User: The target is a putative ester cyclase from the Rhizobium/Agrobacterium group.

Target sequence: MSTTNHPVVSGISEQDLQTLIRFYNAFAGQPDVLDECVTPDWQDIPLAPGQASGREGMKPLIKGFGAVFDDLKVEVLDVIGGPGRAAVRAVITGRHVAEWFGVPATGREFSLAIHEFHTLENGMLTRTYHMEDWMGWFAQVRAQPGAQAGE

Starting nanobody, numbered sequentially along the chain: EVQLVESGGGLVQAGDSLRLSCTASGRTFFIYYMAWFRQAPGKEREFVSVINTVSGDTDYADSVRGRFSISADSAKNTVYLQMNSLKPEDTAVYYCAVDTVVSWKFPRPGRDYSHWGQGTQVTVSS

This is the structural model for those sequences.
């Protein structure tokens, strides 16, 4: 497994690439960076339970990540673009330190794979379709530590 | 690959100022943090300062806070360290480092940094 990944960037303008760089930075505890990279009526598809629509609806969710996930990091792994479109593969890592999706704090480290498809207009994100490997997240945080084979 | 070149080191008197610079080249589009570390002879390499290249937010080690200032020129992919009120204890090789992973907390440990410069010597005589 490679420990150094360079995003493969093709078919994307410099302006749109900078927008994506800002977007992922926002998710590391800087929600107001969204003001510089997504439109006010940006569509986050699907919305999480309780998430209001639009740019402003995402900001409380980002702030909440800091209370639930310690040492949170976001790494972009691939960017494949075309005019007004981009596909991004990213990963979030962190440690689970408060209740999330009904699971009380476990103290476990996790790696959450993220695949996203964005639309962009005039250097701003207008829509994001996203999927995260939450099943893998549950498996990682709920694994029985030190479970032993039968003796 | 990202390449880092530091400059601006030298020999100065206690109380003097120096400005270090570090220019990143190569595949620089995914640099989120640029930082300075330093290592005195016989000591562990230690964190000095970091800047988030997107937000402009900064952080400093307690030993330099108020005396050193980090800034960036994103158009030139360059980070600066303005070192004022230098003390003999600031004598070290100063290293530039970059982190391509965006983080909730500022990356202070050296292990968070993926690319390093070769260093520039700063010597502060009493």
């Amino acid at each position: 497994m490679s420990t150094t990944n360079h995003p493969v960037v093709s078919g994307i303008s410099e302006q749109d690439l900078q927008t994506l760089i800002r977007f992922y930075n926002a998710f590391a505890g800087q929600p107001d960076v969204l003001d510089e990279c997504v439109t006010p009526d940006w569509q986050d598809i699907p919305l999480a339970p309780g998430q209001a629509s639009g740019r402003e609806g995402m900001k409380p969710l980002i702030k909440g990540f800091g209370a639930v996930f310690d040492d949170l990091k976001v790494e972009v792994l691939d960017v494949i673009g075309g005019p007004g479109r981009a596909a991004v593969r990213a990963v979030i890592t962190g440690r689970h330190v408060a209740e999330w999706f009904g699971v009380p704090a476990t103290g476990r480290e996790f790696s959450l794979a993220i695949h996203e498809f964005h639309t962009l207009e005039n250097g701003m994100l207008t829509r994001t379709y996203h999927m995260e490997d939450w099943m893998g997240w549950f498996a990682q945080v709920r694994a029985q530590p030190g479970a032993q084979a039968g003796e | 690959e990202v390449q880092l070149v530091e400059s601006g080191g030298g020999l100065v008197q206690a109380g003097d100022s120096l400005r270090l610079s570090c220019t990143a080249s190569g595949r620089t589009f995914f640099i989120y943090y640029m930082a300075w570390f330093r290592q005195a002879p016989g000591k562990e390499r230690e964190f000095v300062s970091v800047i988030n290249t997107v937000s402009g937010d900064t952080d400093y080690a307690d030993s330099v806070r108020g005396r050193f200032s980090i800034s960036a020129d994103s158009a030139k992919n360059t980070v600066y360290l303005q070192m004022n009120s230098l003390k003999p204890e600031d004598t070290a090789v100063y290293y530039c480092a970059v982190d391509t992973v965006v983080s909730w907390k500022f990356p202070r440990p050296g292990r968070d940094y993926s690319h390093w410069g070769q260093g520039t010597q700063v010597t502060v005589s009493s």

Expert: Every structure and every verdict on binding here comes from computation, not from experimental measurement.

User: Step 1 pairs R27Y in the binder's CDR1 with V102E in CDR3. R27 grazes the target's H6, while V102 rests against target N25, A28 and V74 and shares a backbone hydrogen bond with V74. What happens?

Expert: The pair scores below the starting design, which remains the running best. No reliable binding pose emerges. Burying a charge in the valine's largely nonpolar site may be costly, though either substitution could be responsible.

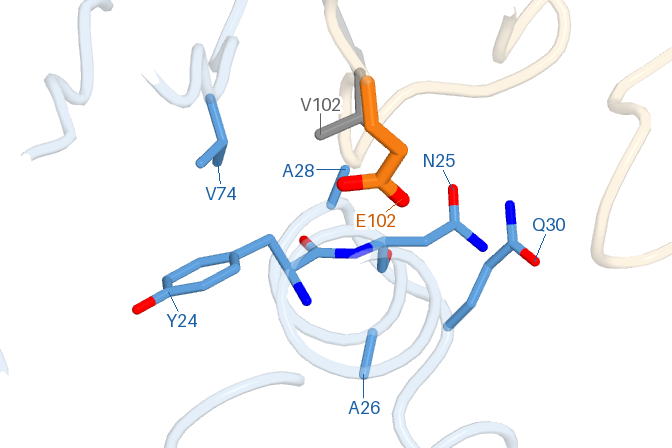
V102E overlaid on the earlier pose near target N25, A28 and V74, with the old side chain gray, the new one orange and target residues blue. Here and below, any dashes link polar atoms that lie close in one sampled model; only those that persist from model to model count as bonds in the text.

User: Step 2 is S55D in CDR2, where the serine hydrogen-bonds to target Q30.

Expert: This is predicted to be deleterious, so it is dropped. The binder cannot be placed with confidence, leaving no contacts to explain why.

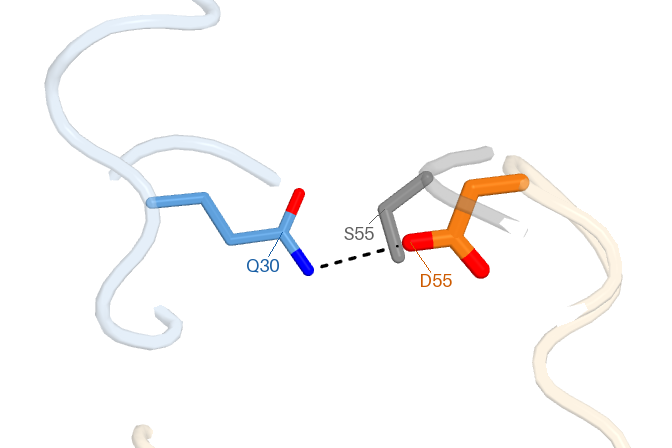
S55D beside target Q30.

User: Step 3 is D99T in CDR3. The aspartate has no consistent contact with the target. Does it matter?

Expert: It scores far above the starting design and becomes the running best. T99 makes no consistent contact either, but binder S103 now lies against target K73. The effect is probably indirect, perhaps through the shape of CDR3.

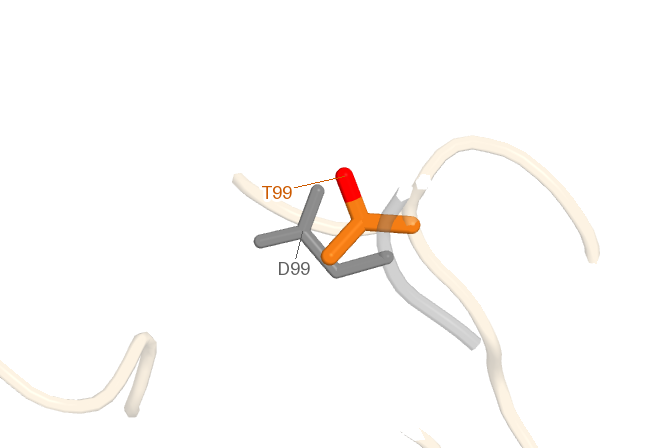
D99T, with no target residue close enough to draw.

User: Step 4 combines F30L and W104N. In CDR1, F30 covers target P7, L17, L20, I21, V76 and V79. In CDR3, W104 contacts target A28, G29, I62, K63, F65, G66 and L72, with a backbone hydrogen bond to L72.

Expert: Affinity is expected to fall sharply, and neither is kept. The pose moves, and L30 reaches only I21. N104 holds on to L72 and hydrogen-bonds to the target's F69 backbone, but loses the other contacts. Binder Y32 also lets go of I21. Shrinking both aromatics probably sacrifices too much buried surface.

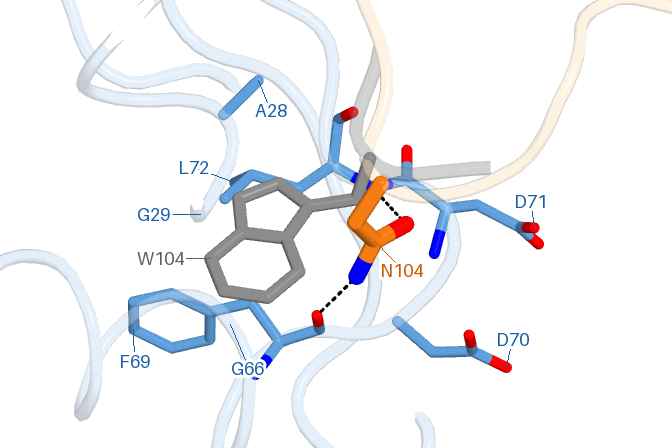
W104N near target A28, G29, G66, F69 and L72.

User: Step 5 tries D57Y and V102H. D57, in CDR2, only brushes target Q30, and V102 sits against target N25, A28 and V74.

Expert: The variant scores far below the running best and yields no trustworthy pose. Histidine may be too bulky or polar for the valine's site, but its effect cannot be separated from the tyrosine's.

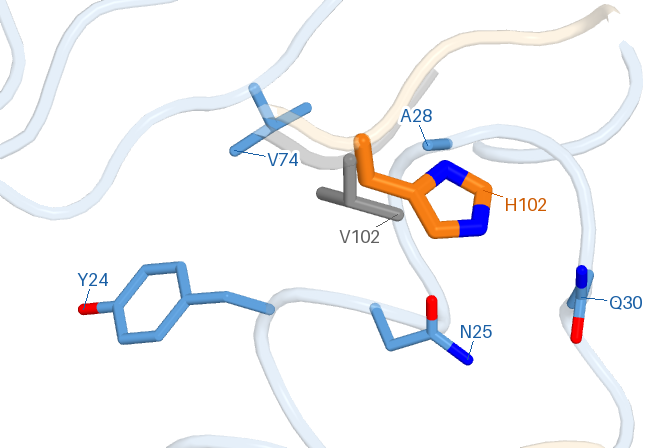
V102H near target Y24, N25, A28 and V74.

User: What about step 6, W104H with H115Y? W104 spans the target patch from A28 to L72, and H115 in CDR3 touches and hydrogen-bonds to target H6.

Expert: Together they are predicted to be strongly deleterious. H104 touches only G29, and Y115 has no stable partner. Binder N52 also loses its hydrogen bond to target N25. The smaller ring probably cannot fill the tryptophan's place, although losing H6 may contribute too.

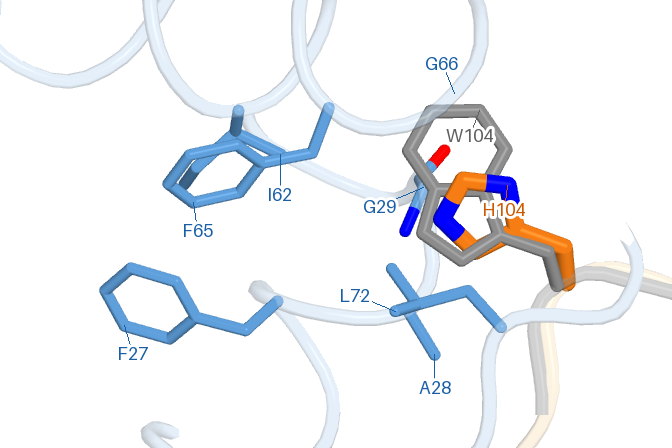
W104H near target A28, G29, I62, G66 and L72.

User: Step 7 is D57S alone, replacing the aspartate that skims target Q30.

Expert: It scores below the running best, which still carries only D99T. S57 makes no lasting contact. So slight a lost contact does little to explain the drop.

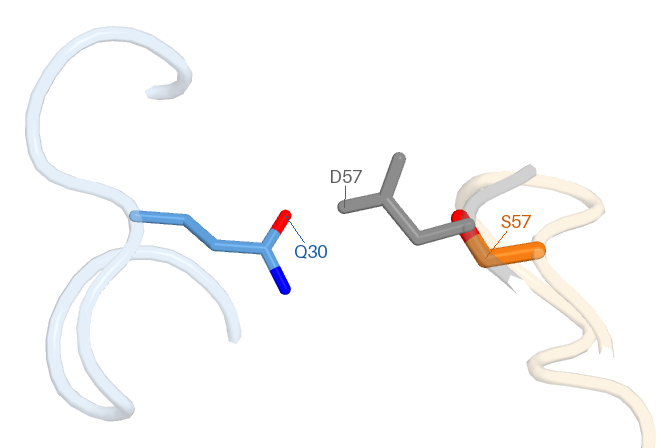
D57S beside target Q30.

User: Step 8 joins Y32K and S55G. Y32 in CDR1 leans on target I21 and N25 and hydrogen-bonds to the I21 backbone. S55 bonds to target Q30.

Expert: The pair is expected to reduce affinity greatly, and the predicted pose is uncertain. Lysine lacks the tyrosine's ring and hydroxyl, and glycine has no side chain to offer, so either could hurt.

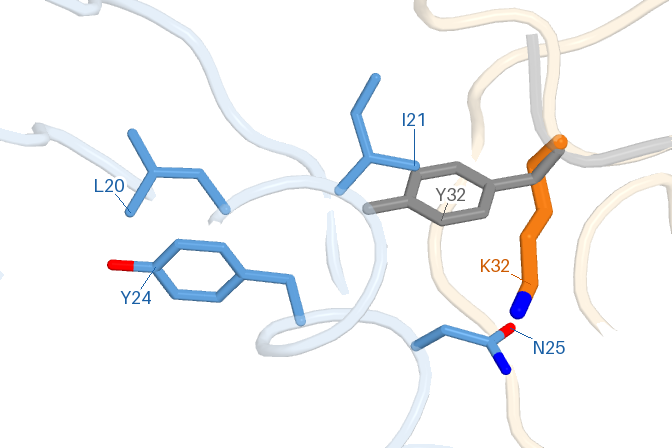
Y32K overlaid on the earlier pose near target L20, I21, Y24 and N25.

User: Step 9 brings V54Y, D57E and D112V. V54 in CDR2 contacts target R22 and N25, D57 grazes target Q30, and D112 in CDR3 forms a salt bridge with target K73.

Expert: This set scores far below the running best, with no dependable pose. Valine cannot make the salt bridge, and tyrosine might crowd the target helix, but no single cause is isolated.

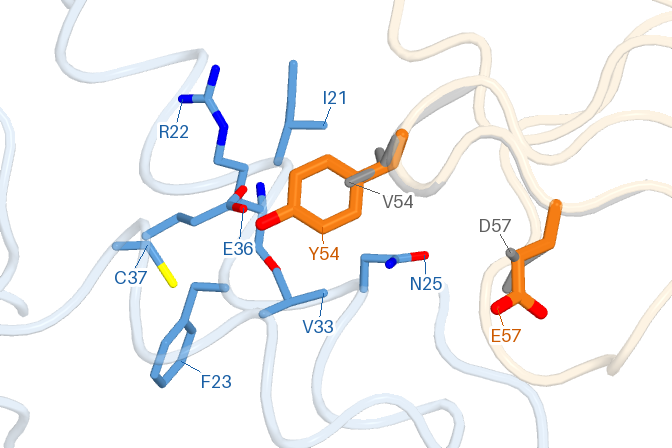
V54Y and D57E overlaid on the earlier pose near target I21, R22 and N25.

User: Step 10 changes CDR3 with V101Y, V102L and W104F. V101 lies along target K73 and E75, V102 against target N25, A28 and V74, and W104 across the patch around target G66 and L72.

Expert: A large loss of affinity is predicted, and the binder finds no convincing placement. All the replacements keep hydrophobic character, which suggests that this loop also needs the right shapes.

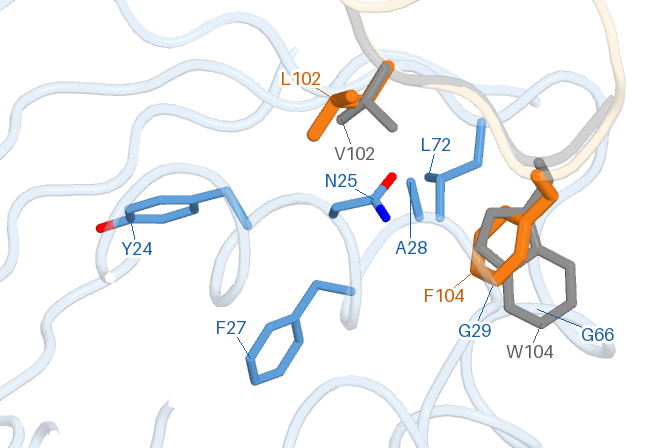
W104F and V102L near target N25, A28, G29, G66 and L72.

User: Step 11 combines F29Y, T53V and S55D. F29 in CDR1 touches target V9 and L17, T53 in CDR2 has no regular contact, and S55 bonds to target Q30.

Expert: The combination is predicted to be beneficial and joins D99T in the running best. Y29 keeps V9 and L17, V53 stays out of contact, and D55 hydrogen-bonds to target N25. Binder D57 now bonds to Q30, and V102 gains target Y24 and F27, while S103 leaves K73. Since S55D alone scored lower in step 2, its effect may depend on the surrounding sequence, or the other substitutions may outweigh it.

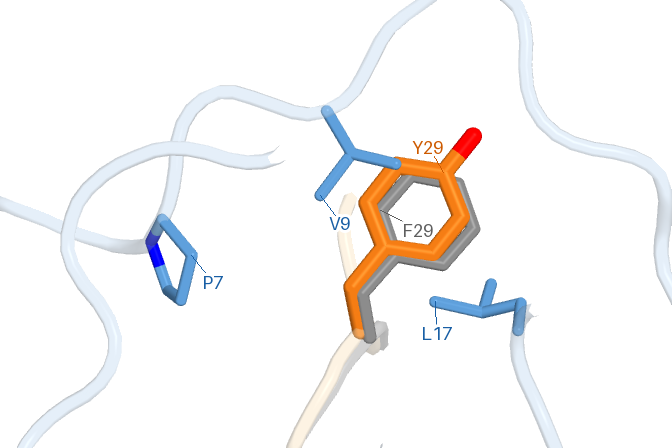
F29Y near target P7, V9 and L17.

User: Step 12 is Y32F. The tyrosine contacts target I21 and N25 and hydrogen-bonds to the I21 backbone.

Expert: Removing the hydroxyl is predicted to be highly deleterious, so Y32 stays. F32 still touches I21 and N25 and adds target Y24, but the hydrogen bond is gone. Binder V102 also loses Y24 and F27. That bond probably helps fix the binder's position on the helix.

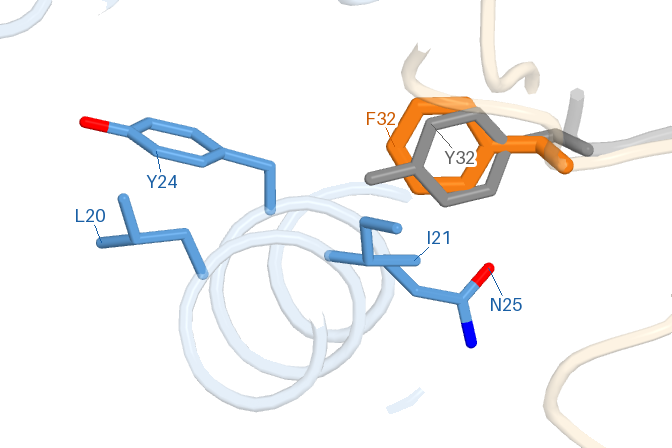
Y32F near target L20, I21, Y24 and N25.

User: Step 13 makes G110E and R111K in CDR3. Neither original residue touches the target consistently.

Expert: The pair is expected to enhance affinity, and both enter the running best. Neither new residue makes a stable contact. However, binder S103 gains a hydrogen bond to target K73 and W104 a backbone bond to target F27, while V102 leaves N25. A subtle adjustment of the loop is a plausible cause.

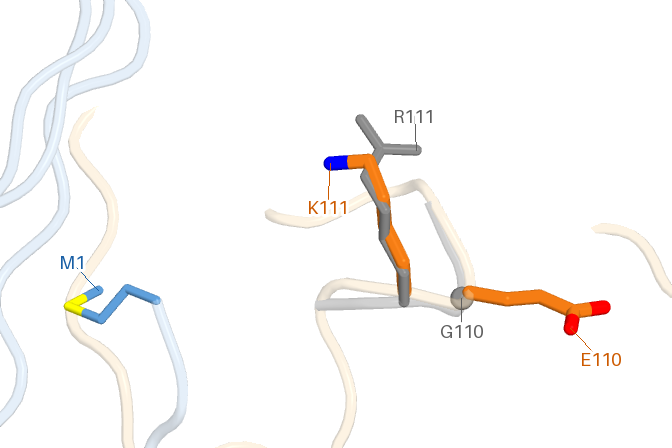
R111K and G110E with target M1.

User: Step 14 is H115M. The histidine now rests on target N5.

Expert: It scores far below the running best. M115 has no persistent contact. Binder V102 trades target Y24 and F27 for N25, and S103 loses its bond to K73. As tyrosine also lost contact here, histidine may be particularly suited to this polar stretch near the target's N-terminus.

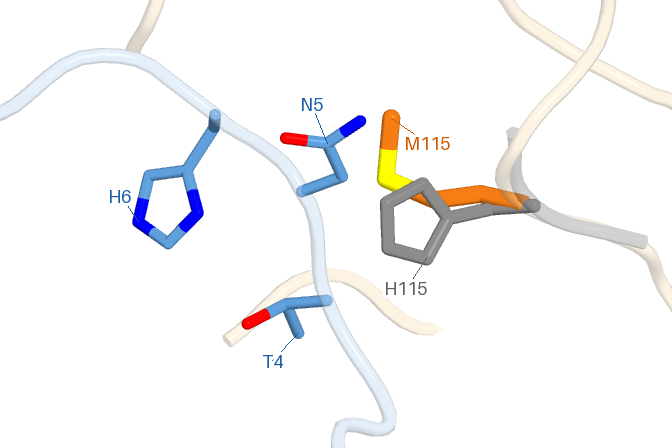
H115M near target T4, N5 and H6.

User: Step 15 pairs Y32F with V101P. Y32 has its hydrogen bond to the target's I21 backbone, and V101 lies on target K73 and E75.

Expert: Predicted affinity drops steeply, and the pair is discarded. P101 keeps K73 and E75, and binder T100 gains a bond to E75, but F32 again lacks the bond to I21. Y32F was already very costly alone, so this says little about proline.

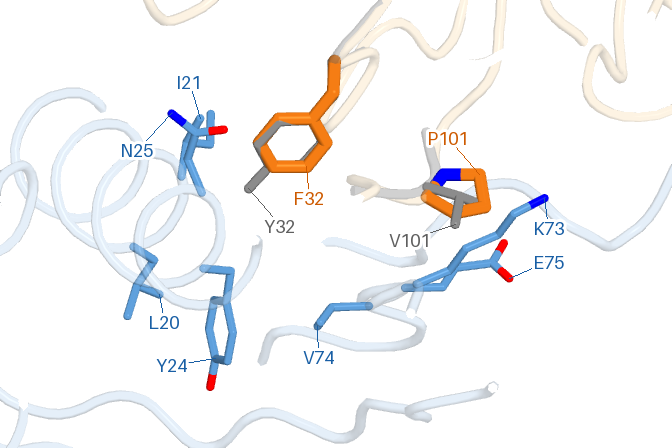
Y32F and V101P near target I21, N25, K73 and E75.

User: Step 16 is K105Y in CDR3, where the lysine makes a salt bridge with target D70.

Expert: This is expected to reduce affinity substantially. Y105 hydrogen-bonds to D70 and touches target D71, while binder V102 loses target Y24 and F27. A neutral ring seems a poor replacement for a positive charge beside this acidic loop.

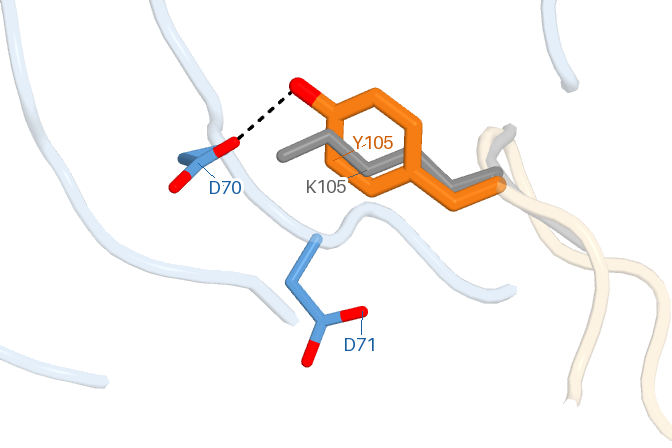
K105Y beside target D70 and D71.

User: Step 17 is W104L. The tryptophan contacts target F27, G29, I62, K63, G66 and L72, with backbone hydrogen bonds to F27 and L72.

Expert: The substitution is predicted to be severely deleterious. The binder shifts, and L104 has no sustained contact. Binder F30 loses target P7 and L20, and D55 its bond to N25. This isolated change suggests that tryptophan's broad ring anchors the whole pose, consistent with the other replacements here.

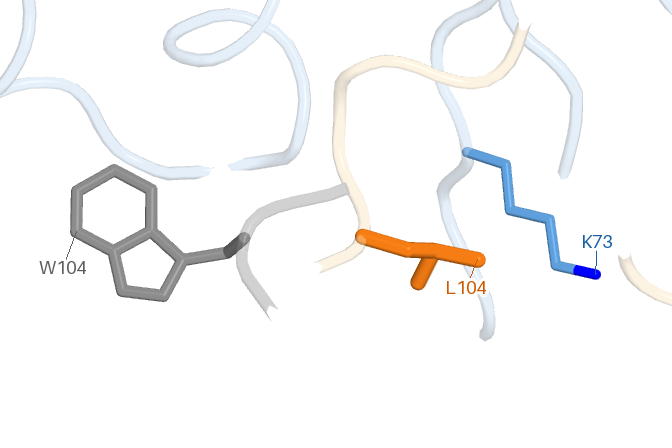
W104L near target K73, with the old binder overlaid on the new pose.

User: Step 18 combines R27H, Y32N and V102Y. R27 touches target H6, Y32 holds target I21 and N25, and V102 fits against target Y24, F27, A28 and V74.

Expert: It scores far below the running best, and no credible pose is found. Asparagine may be too short to replace Y32, and tyrosine too large for position 102, but neither is tested alone.

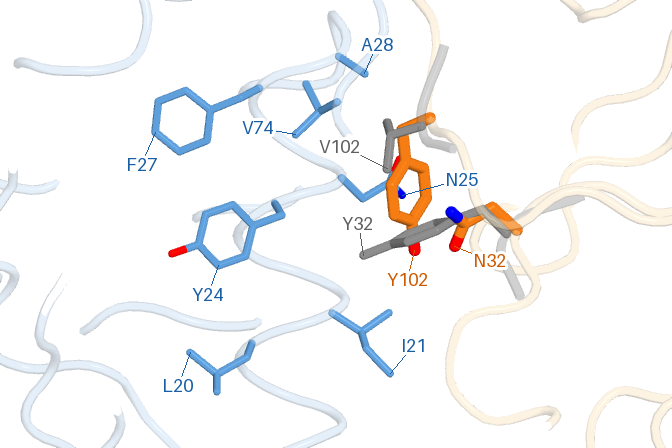
V102Y and Y32N near target I21, Y24, N25, F27 and V74.

User: Which design is best overall?

Expert: The one from step 13, carrying F29Y, T53V, S55D, D99T, G110E and R111K. It scores far above the start, and its interface is predicted with confidence.

Final sequence: EVQLVESGGGLVQAGDSLRLSCTASGRTYFIYYMAWFRQAPGKEREFVSVINVVDGDTDYADSVRGRFSISADSAKNTVYLQMNSLKPEDTAVYYCAVTTVVSWKFPRPEKDYSHWGQGTQVTVSS

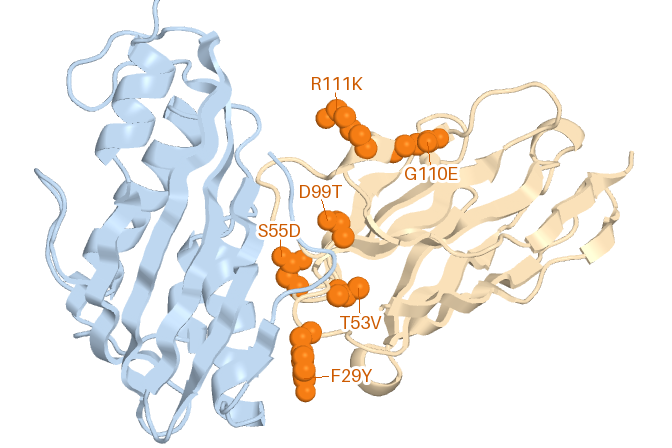
The final complex, with the target pale blue, the binder pale orange and side chains that differ from the start as orange spheres.

User: What does this target want from a binder?

Expert: The predictions favor aromatic residues in CDR1: Y29 and F30 over the hydrophobic patch around target V9 and L17, and Y32 with its hydroxyl reaching the target's I21 backbone. In CDR2, binder N52 and D55 supply hydrogen bonds to target N25.

In CDR3, they favor a compact V102 and a broad W104, with backbones bonded to target V74 and L72 respectively. Binder K105 and D112 complement the charges of target D70 and K73, and H115 meets the target's N-terminal loop. The gains leave these residues in place, and the largest, D99T, involves no steady contact of its own.

The changes to avoid, by these predictions, are shrinking W104, removing the Y32 hydroxyl, and replacing K105 with tyrosine or H115 with methionine. Larger or charged residues at 102 also look unfavorable, though they appear only alongside other substitutions.